# Side-chain replacements in a minibinder against a SpoVT-AbrB domain-containing protein

The target was a SpoVT-AbrB domain-containing protein from Bacillota.

Target sequence: MSAIKVKSVKPLKNQILEVEFVNKEVKLYDVKQLFEEFEDYKLLMNDDIFNLVHVDCGGSAIVFNEDLDITEHELYENGVSQTKIVNKTLYKNGQGRIGSKINIPLGWIQHLGVTEEDQEIQLTFLGDKIIIQK

Starting binder sequence: SKAKAEILTDENGKEYVEITVPIDEKDYEPHIEKVLPGNPEVIEELKEHIEKMKKRGIFGIFLRKNVKVKDENGNEREEKQRIRLEIIR

This is the structural model for those sequences.
Amino acid sequence: MSAIKVKSVKPLKNQILEVEFVNKEVKLYDVKQLFEEFEDYKLLMNDDIFNLVHVDCGGSAIVFNEDLDITEHELYENGVSQTKIVNKTLYKNGQGRIGSKINIPLGWIQHLGVTEEDQEIQLTFLGDKIIIQK
Amino acid sequence: SKAKAEILTDENGKEYVEITVPIDEKDYEPHIEKVLPGNPEVIEELKEHIEKMKKRGIFGIFLRKNVKVKDENGNEREEKQRIRLEIIR
Repeated sequence: MSAIKVKSVKPLKNQILEVEFVNKEVKLYDVKQLFEEFEDYKLLMNDDIFNLVHVDCGGSAIVFNEDLDITEHELYENGVSQTKIVNKTLYKNGQGRIGSKINIPLGWIQHLGVTEEDQEIQLTFLGDKIIIQK
Repeated sequence: SKAKAEILTDENGKEYVEITVPIDEKDYEPHIEKVLPGNPEVIEELKEHIEKMKKRGIFGIFLRKNVKVKDENGNEREEKQRIRLEIIR
């Protein structure tokens, strides 16, 4: 399988990275999973080092300093997609009809590119899932 | 044929060794020897890392190792070699 390059990386709290790939997938990667086998990576518990992270090698790695880097393949395979359980609301409108809504996390919608100037999104119903995309 | 090791150049023009090992393959050492000849201690260290990566489910890391290289006159020197270890399914 070809490696999917990293587009951007953002350090979060608790030594977790938010990684965006060139195909727009977003995954969370916990650097602590490297510690048992790769002792030098424990230096990433120092936020002054952890927060230096940036994309390098054309997206084939993320780099913290000259001694600490992680490949895009590791981030993609062992990163996890965010999942939220949201409540669906059934409601009656003023005409007595049943409506339904869900609240989508604001950060997710903004990431898709929804702005005040471009507020349309697509919903695709597949029977067992609904795809939301820009 | 399933495992491979190559000397590659990244987007910034820097050389690295890429070693790719299928998760179920054990016979990968000859590929490493071709790109790191004369470095038996380094090769054993890399094998240890590779097997630990398989065991822990780690798929990709860069390491830096001092390796012995020969110049055009056959003289040995050590240089720091960047090595990408990759496990594939």

All structures and effects on binding described here were predicted by computation, and none was measured.

## 1. I58R, F59L and R64K

Together, I58R, F59L and R64K came out behind the starting design in the prediction, so it remained the reference. Binder I58 had packed against target L34, E37 and F38, and F59 against target H73 and E77, while R64 formed a salt bridge with target D69. The variant had no reliable docked position. A charge in I58's largely nonpolar site may have hurt, but no replacement was isolated.

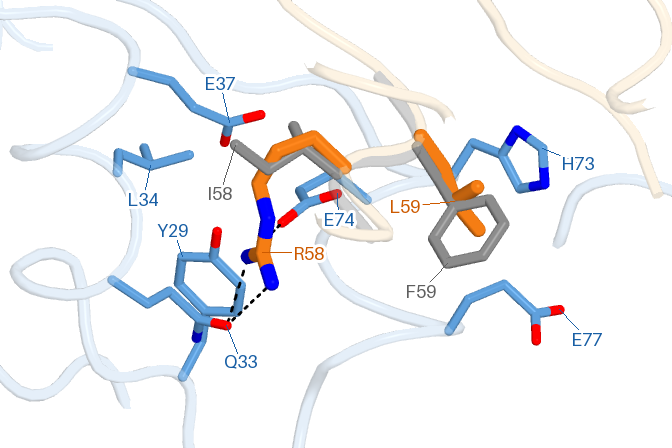
I58R and F59L near target L34, E37, H73 and E77, with old side chains in gray, new ones in orange and target residues in blue. The close-ups each come from a single predicted structure, whose polar contacts are dashed; the text counts only contacts that most of the models share.

## 2. M53L, F59L and R64K

With M53L, F59L and R64K, computed binding went down, and the reference stood. Binder M53, in the second helix, had rested on target F38. Although leucine kept that position hydrophobic, the complex could not be modelled with confidence. The replacements shared with step 1 were possible causes, neither tested alone.

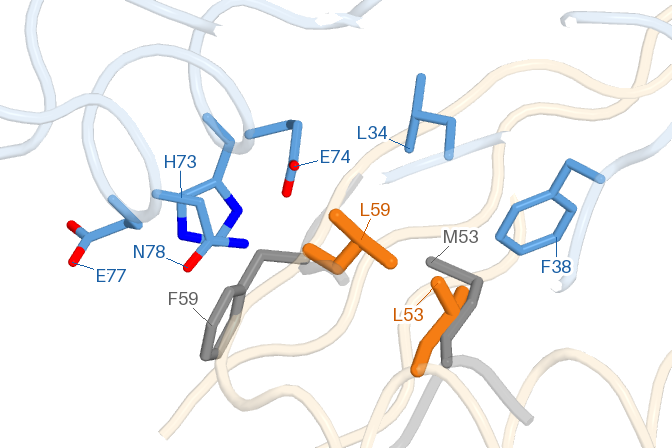
F59L and M53L beside target F38, H73 and E77.

## 3. F59Y

F59Y was computed to be favorable and gave a new reference. Like phenylalanine, this loop tyrosine lay against target H73 and E77 and hydrogen-bonded through its backbone to target E74. The unchanged contacts did not explain the gain.

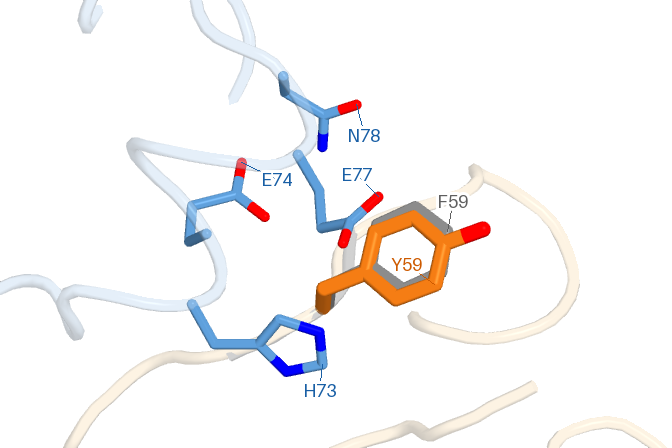
F59Y with target H73, E74 and E77.

## 4. R82E

R82E scored far below the reference and was discarded. Binder R82, on the fourth strand, had formed a salt bridge with target D69, and without it the docking became uncertain. Glutamate presumably turned an attraction into a repulsion.

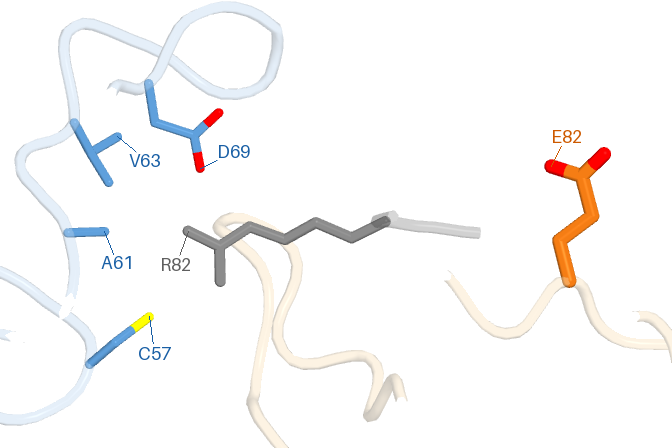
R82E overlaid on the earlier pose, near target A61 and D69.

## 5. K52R, R56Q and Y59M

The combination of K52R, R56Q and Y59M came out ahead in the prediction and became the reference. Binder K52 had only grazed target E37, whereas arginine packed against it and formed a salt bridge. Q56 exchanged salt bridges with target E36 and E37 for a hydrogen bond to E37. M59 kept its contacts with target E74 and E77 but left H73.

Elsewhere, binder H49 gained a hydrogen bond to target E37, while binder E86 lost its bond to target H73 and lay near the like-charged target E72. Better engagement of E37 may have outweighed the losses, though no single replacement could be credited.

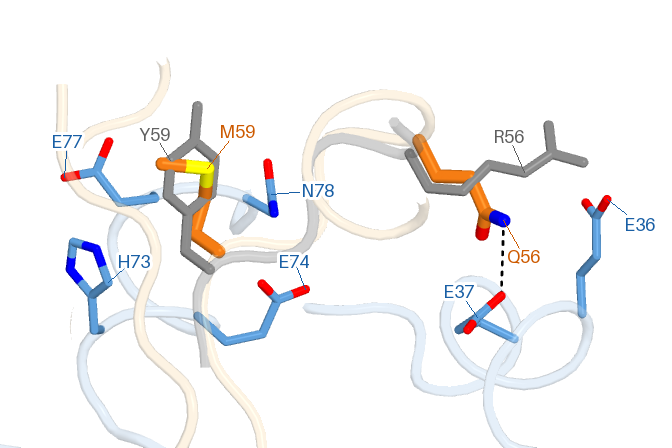
Y59M and R56Q with target E36, E37, E74 and E77.

## 6. E11R, R82Y and E86R

Computed binding fell sharply with E11R, R82Y and E86R, and none was kept. Binder E11 and E86 had sat near the acidic target residues D56 and E72, respectively, where arginine might have been complementary. However, R82Y removed the charge paired with target D69, and no convincing pose emerged. That loss was a plausible cause, given step 4.

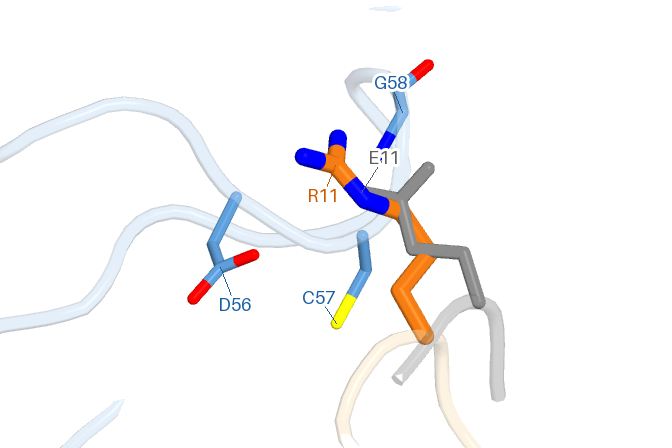
E11R beside target D56, C57 and G58.

## 7. H49L

H49L was computed to be strongly unfavorable and was dropped. This helical histidine had both packed against target F38 and hydrogen-bonded to target E37. Leucine could offer nonpolar surface but no side-chain hydrogen bond, which may explain why the variant lacked a dependable pose.

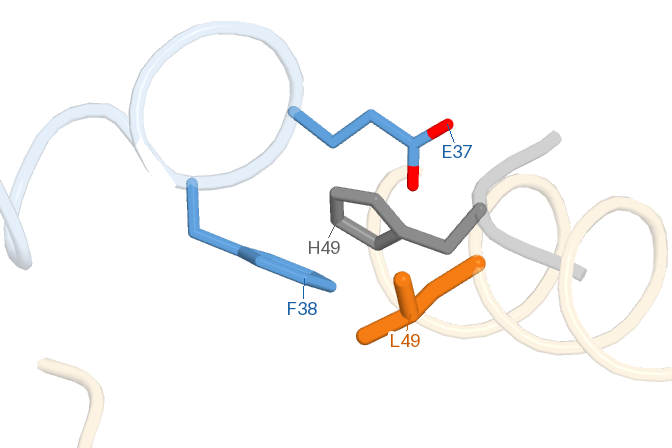
H49L with target E37 and F38.

## 8. F62K

F62K came out far behind in the prediction, leaving the reference unchanged. On the binder's third strand, F62 had covered target A61, D69 and T71, with a backbone hydrogen bond to target Y41. The lysine variant could not be placed reliably, suggesting that a charge near D69 was no substitute for the ring's broad packing.

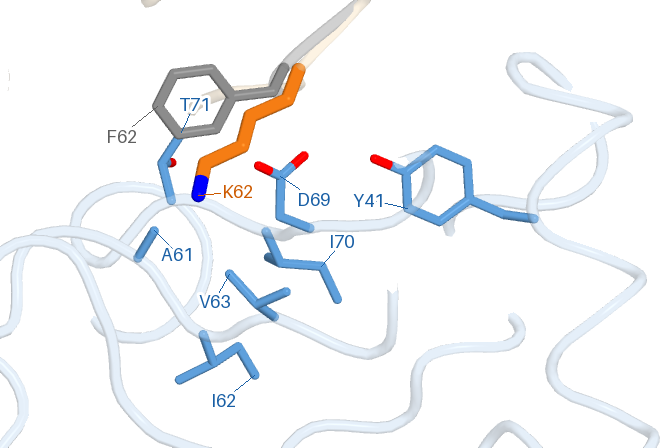
F62K overlaid on the earlier pose, among target Y41, A61, D69 and T71.

## 9. Q56R, M59E and I61Q

The variant carrying Q56R, M59E and I61Q scored well below the reference and was set aside. Its docking was unresolved. Q56R merely restored the starting residue, so suspicion fell on the others: M59E put an acid where methionine had touched target E77, and I61Q put a polar amide where isoleucine had packed against target L34, F38 and Y41.

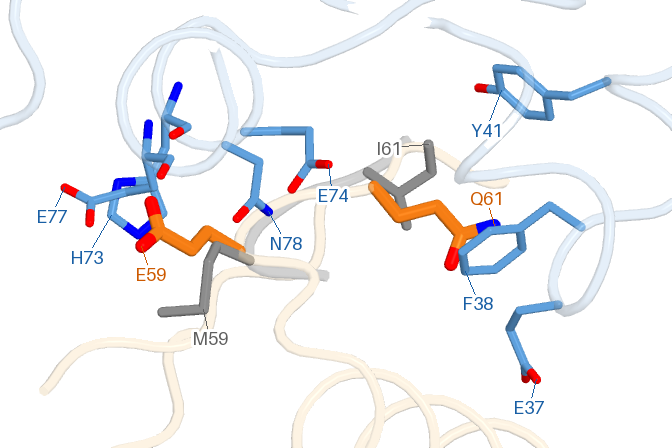
I61Q and M59E overlaid on the earlier pose, near target F38, Y41, E74 and E77.

## 10. M59L, I61M and E86Q

M59L, I61M and E86Q lowered computed binding steeply and were not retained. Binder positions 59 and 61 stayed hydrophobic, and glutamine removed a negative charge near target E72, yet no trustworthy complex resulted. Side-chain shape may have mattered, but the replacements could not be separated.

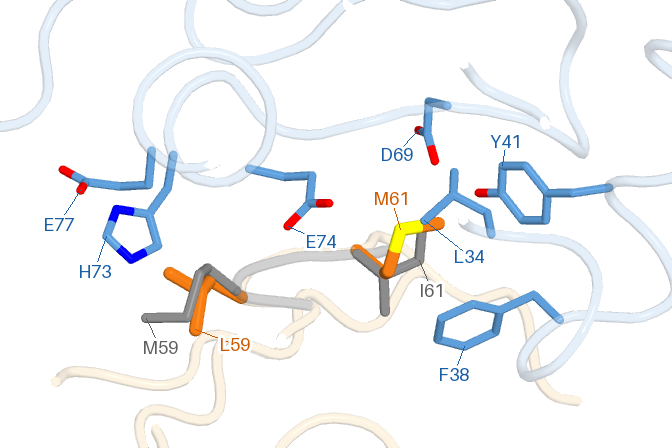
I61M and M59L with target L34, F38, Y41 and E77.

## 11. R52W

R52W put the design far behind in the prediction, so arginine stayed. Binder R52 had lain along target E37 and paired with its charge. The bulky, neutral tryptophan could not form that salt bridge, a likely reason the pose became uncertain.

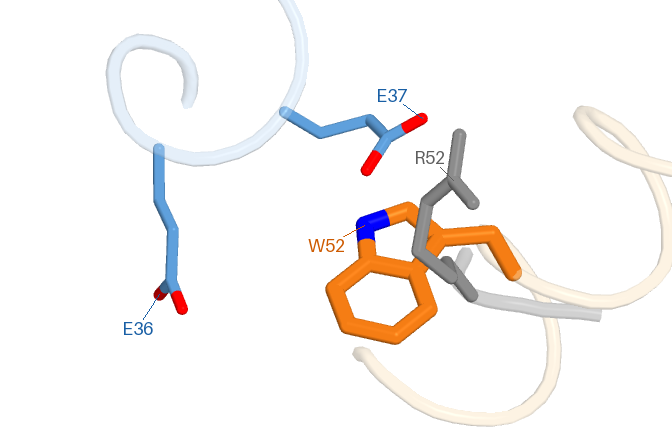
R52W beside target E36 and E37.

## 12. I61M, R64K and R84Y

As a set, I61M, R64K and R84Y were computed to be highly unfavorable and were rejected. Binder R64 had hydrogen-bonded to the backbone of target E66 and paired with target D69. Binder R84 had done likewise with target S60 and E72. Neither lysine nor tyrosine reproduces arginine's hydrogen-bonding geometry, but the altered packing at position 61 could also have caused the failure to dock clearly.

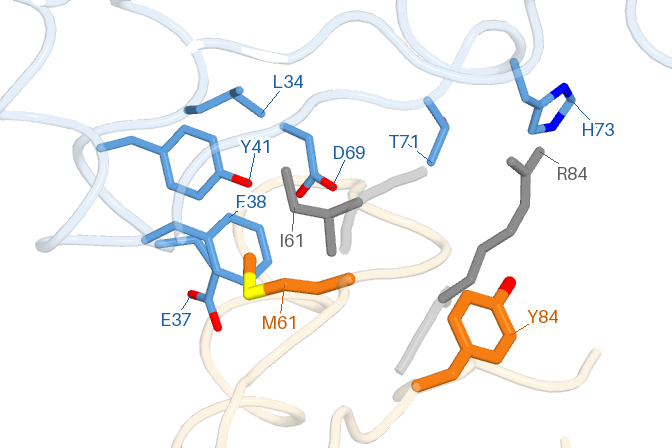
I61M and R84Y overlaid on the earlier pose, near target L34, F38, Y41 and T71.

## 13. E11P, I32L and E86D

With E11P, I32L and E86D, computed binding went up substantially, and all were carried into the new reference. Binder P11 still touched target C57, giving up a hydrogen bond to the backbone of target G58 but removing the charge near target D56. The shorter D86 stayed against target H73 without crowding target E72. Binder position 32, in the first helix, made no persistent target contact before or after, while binder I88 newly reached target M1. Relief of repulsion was a reasonable explanation, although the individual contributions were unknown.

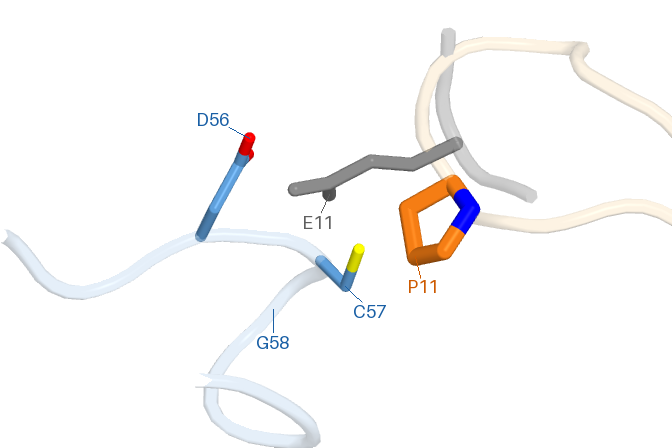
E11P with target D56, C57 and G58.

## 14. R82L

R82L scored far below the new reference and was not adopted. The salt bridge to target D69 disappeared, and leucine found no lasting contact. The binder also shifted, and its I88 left target M1. Since even a neutral replacement was costly, R82's ion pair probably helped to anchor the pose.

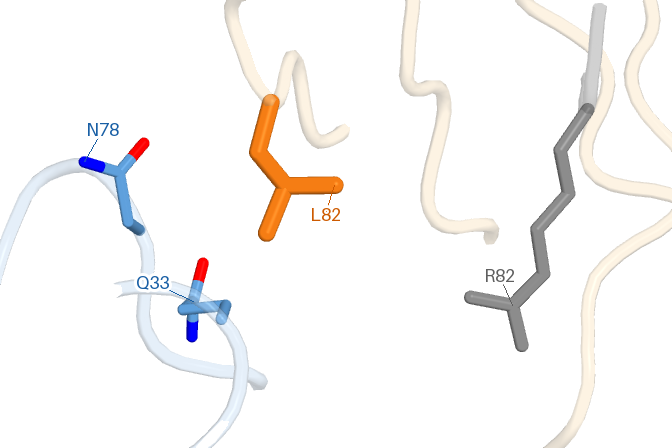
R82L with the old binder overlaid on the new pose, shown with target Q33 and N78.

## 15. G60Q, F62D and R82K

G60Q, F62D and R82K were together computed to be very unfavorable, and the reference held. Binder G60 had hydrogen-bonded through its backbone to target E74, perhaps leaving little room for a side chain. F62D replaced the ring against target D69 with a like charge, while R82K shortened a basic partner of D69. With no credible pose, these effects could not be distinguished.

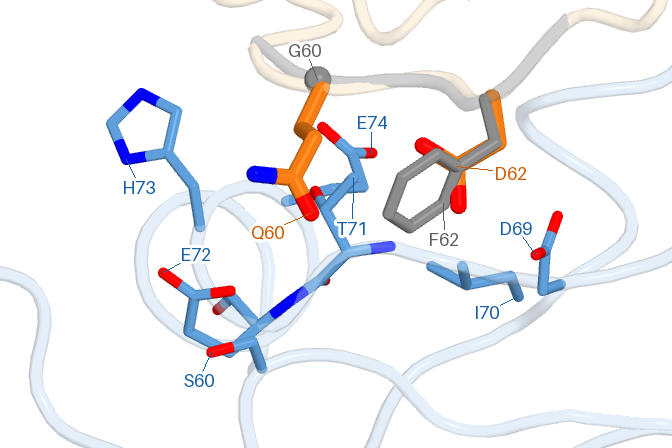
F62D and G60Q overlaid on the earlier pose, near target D69, T71 and E74.

## 16. D10N, I61V and F62L

D10N, I61V and F62L came out well behind in the prediction and were discarded. Binder N10 lost a marginal contact with target C57. V61 kept target F38 and Y41 but no longer reached L34, and L62 retained only target D69. Binder P11 also left target C57, and binder R84 lost its bond to target S60. The smaller hydrophobic side chains appeared to underfill the interface, though neither was tested alone.

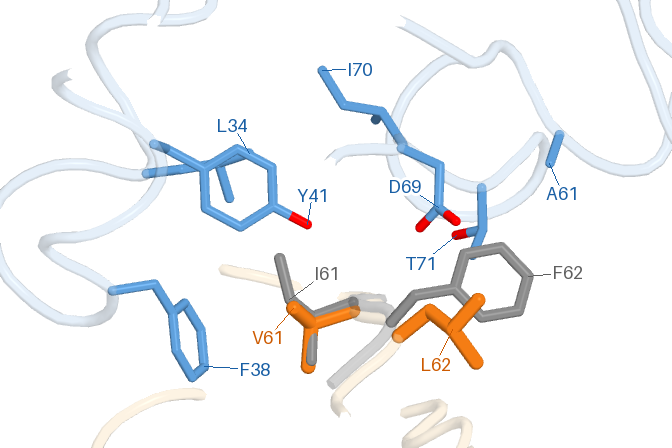
F62L and I61V among target L34, F38, Y41, A61, D69 and T71.

## What the predictions favored

The best design arose in step 13. It carried E11P, I32L, K52R, R56Q, F59M and E86D, scored far above the start and had a confidently modelled interface.

Final binder sequence: SKAKAEILTDPNGKEYVEITVPIDEKDYEPHLEKVLPGNPEVIEELKEHIERMKKQGIMGIFLRKNVKVKDENGNEREEKQRIRLDIIR

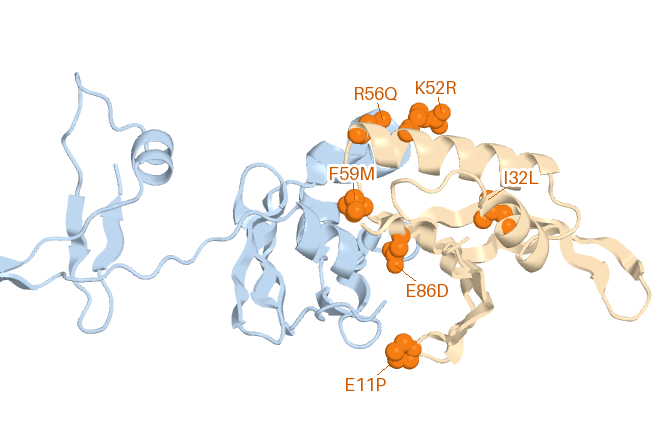
The final complex, with the target in pale blue, the binder in pale orange and side chains differing from the start as orange spheres.

The predictions favored a hydrophobic center, with binder M53, I58, I61 and L63 gathered around target F38, and an aromatic F62 over target A61 and D69 to T71. Binder position 59 accommodated phenylalanine, tyrosine or methionine against target E77, next to a glycine at 60.

Around this center, the acidic target surface favored basic and hydrogen-bonding partners: binder H49, R52 and Q56 for target E37, R64 and R82 for target D69, and R84 for target E72. Single replacements gave the clearest support to H49, R52, F62 and R82.

The predictions argued against losing those side chains and, less conclusively, against making positions 61 and 62 smaller or more polar, or placing binder acids close to target D56 and E72. Even conservative replacements such as F59L, I61M and R64K appeared only in unfavorable combinations, so their individual effects remained open.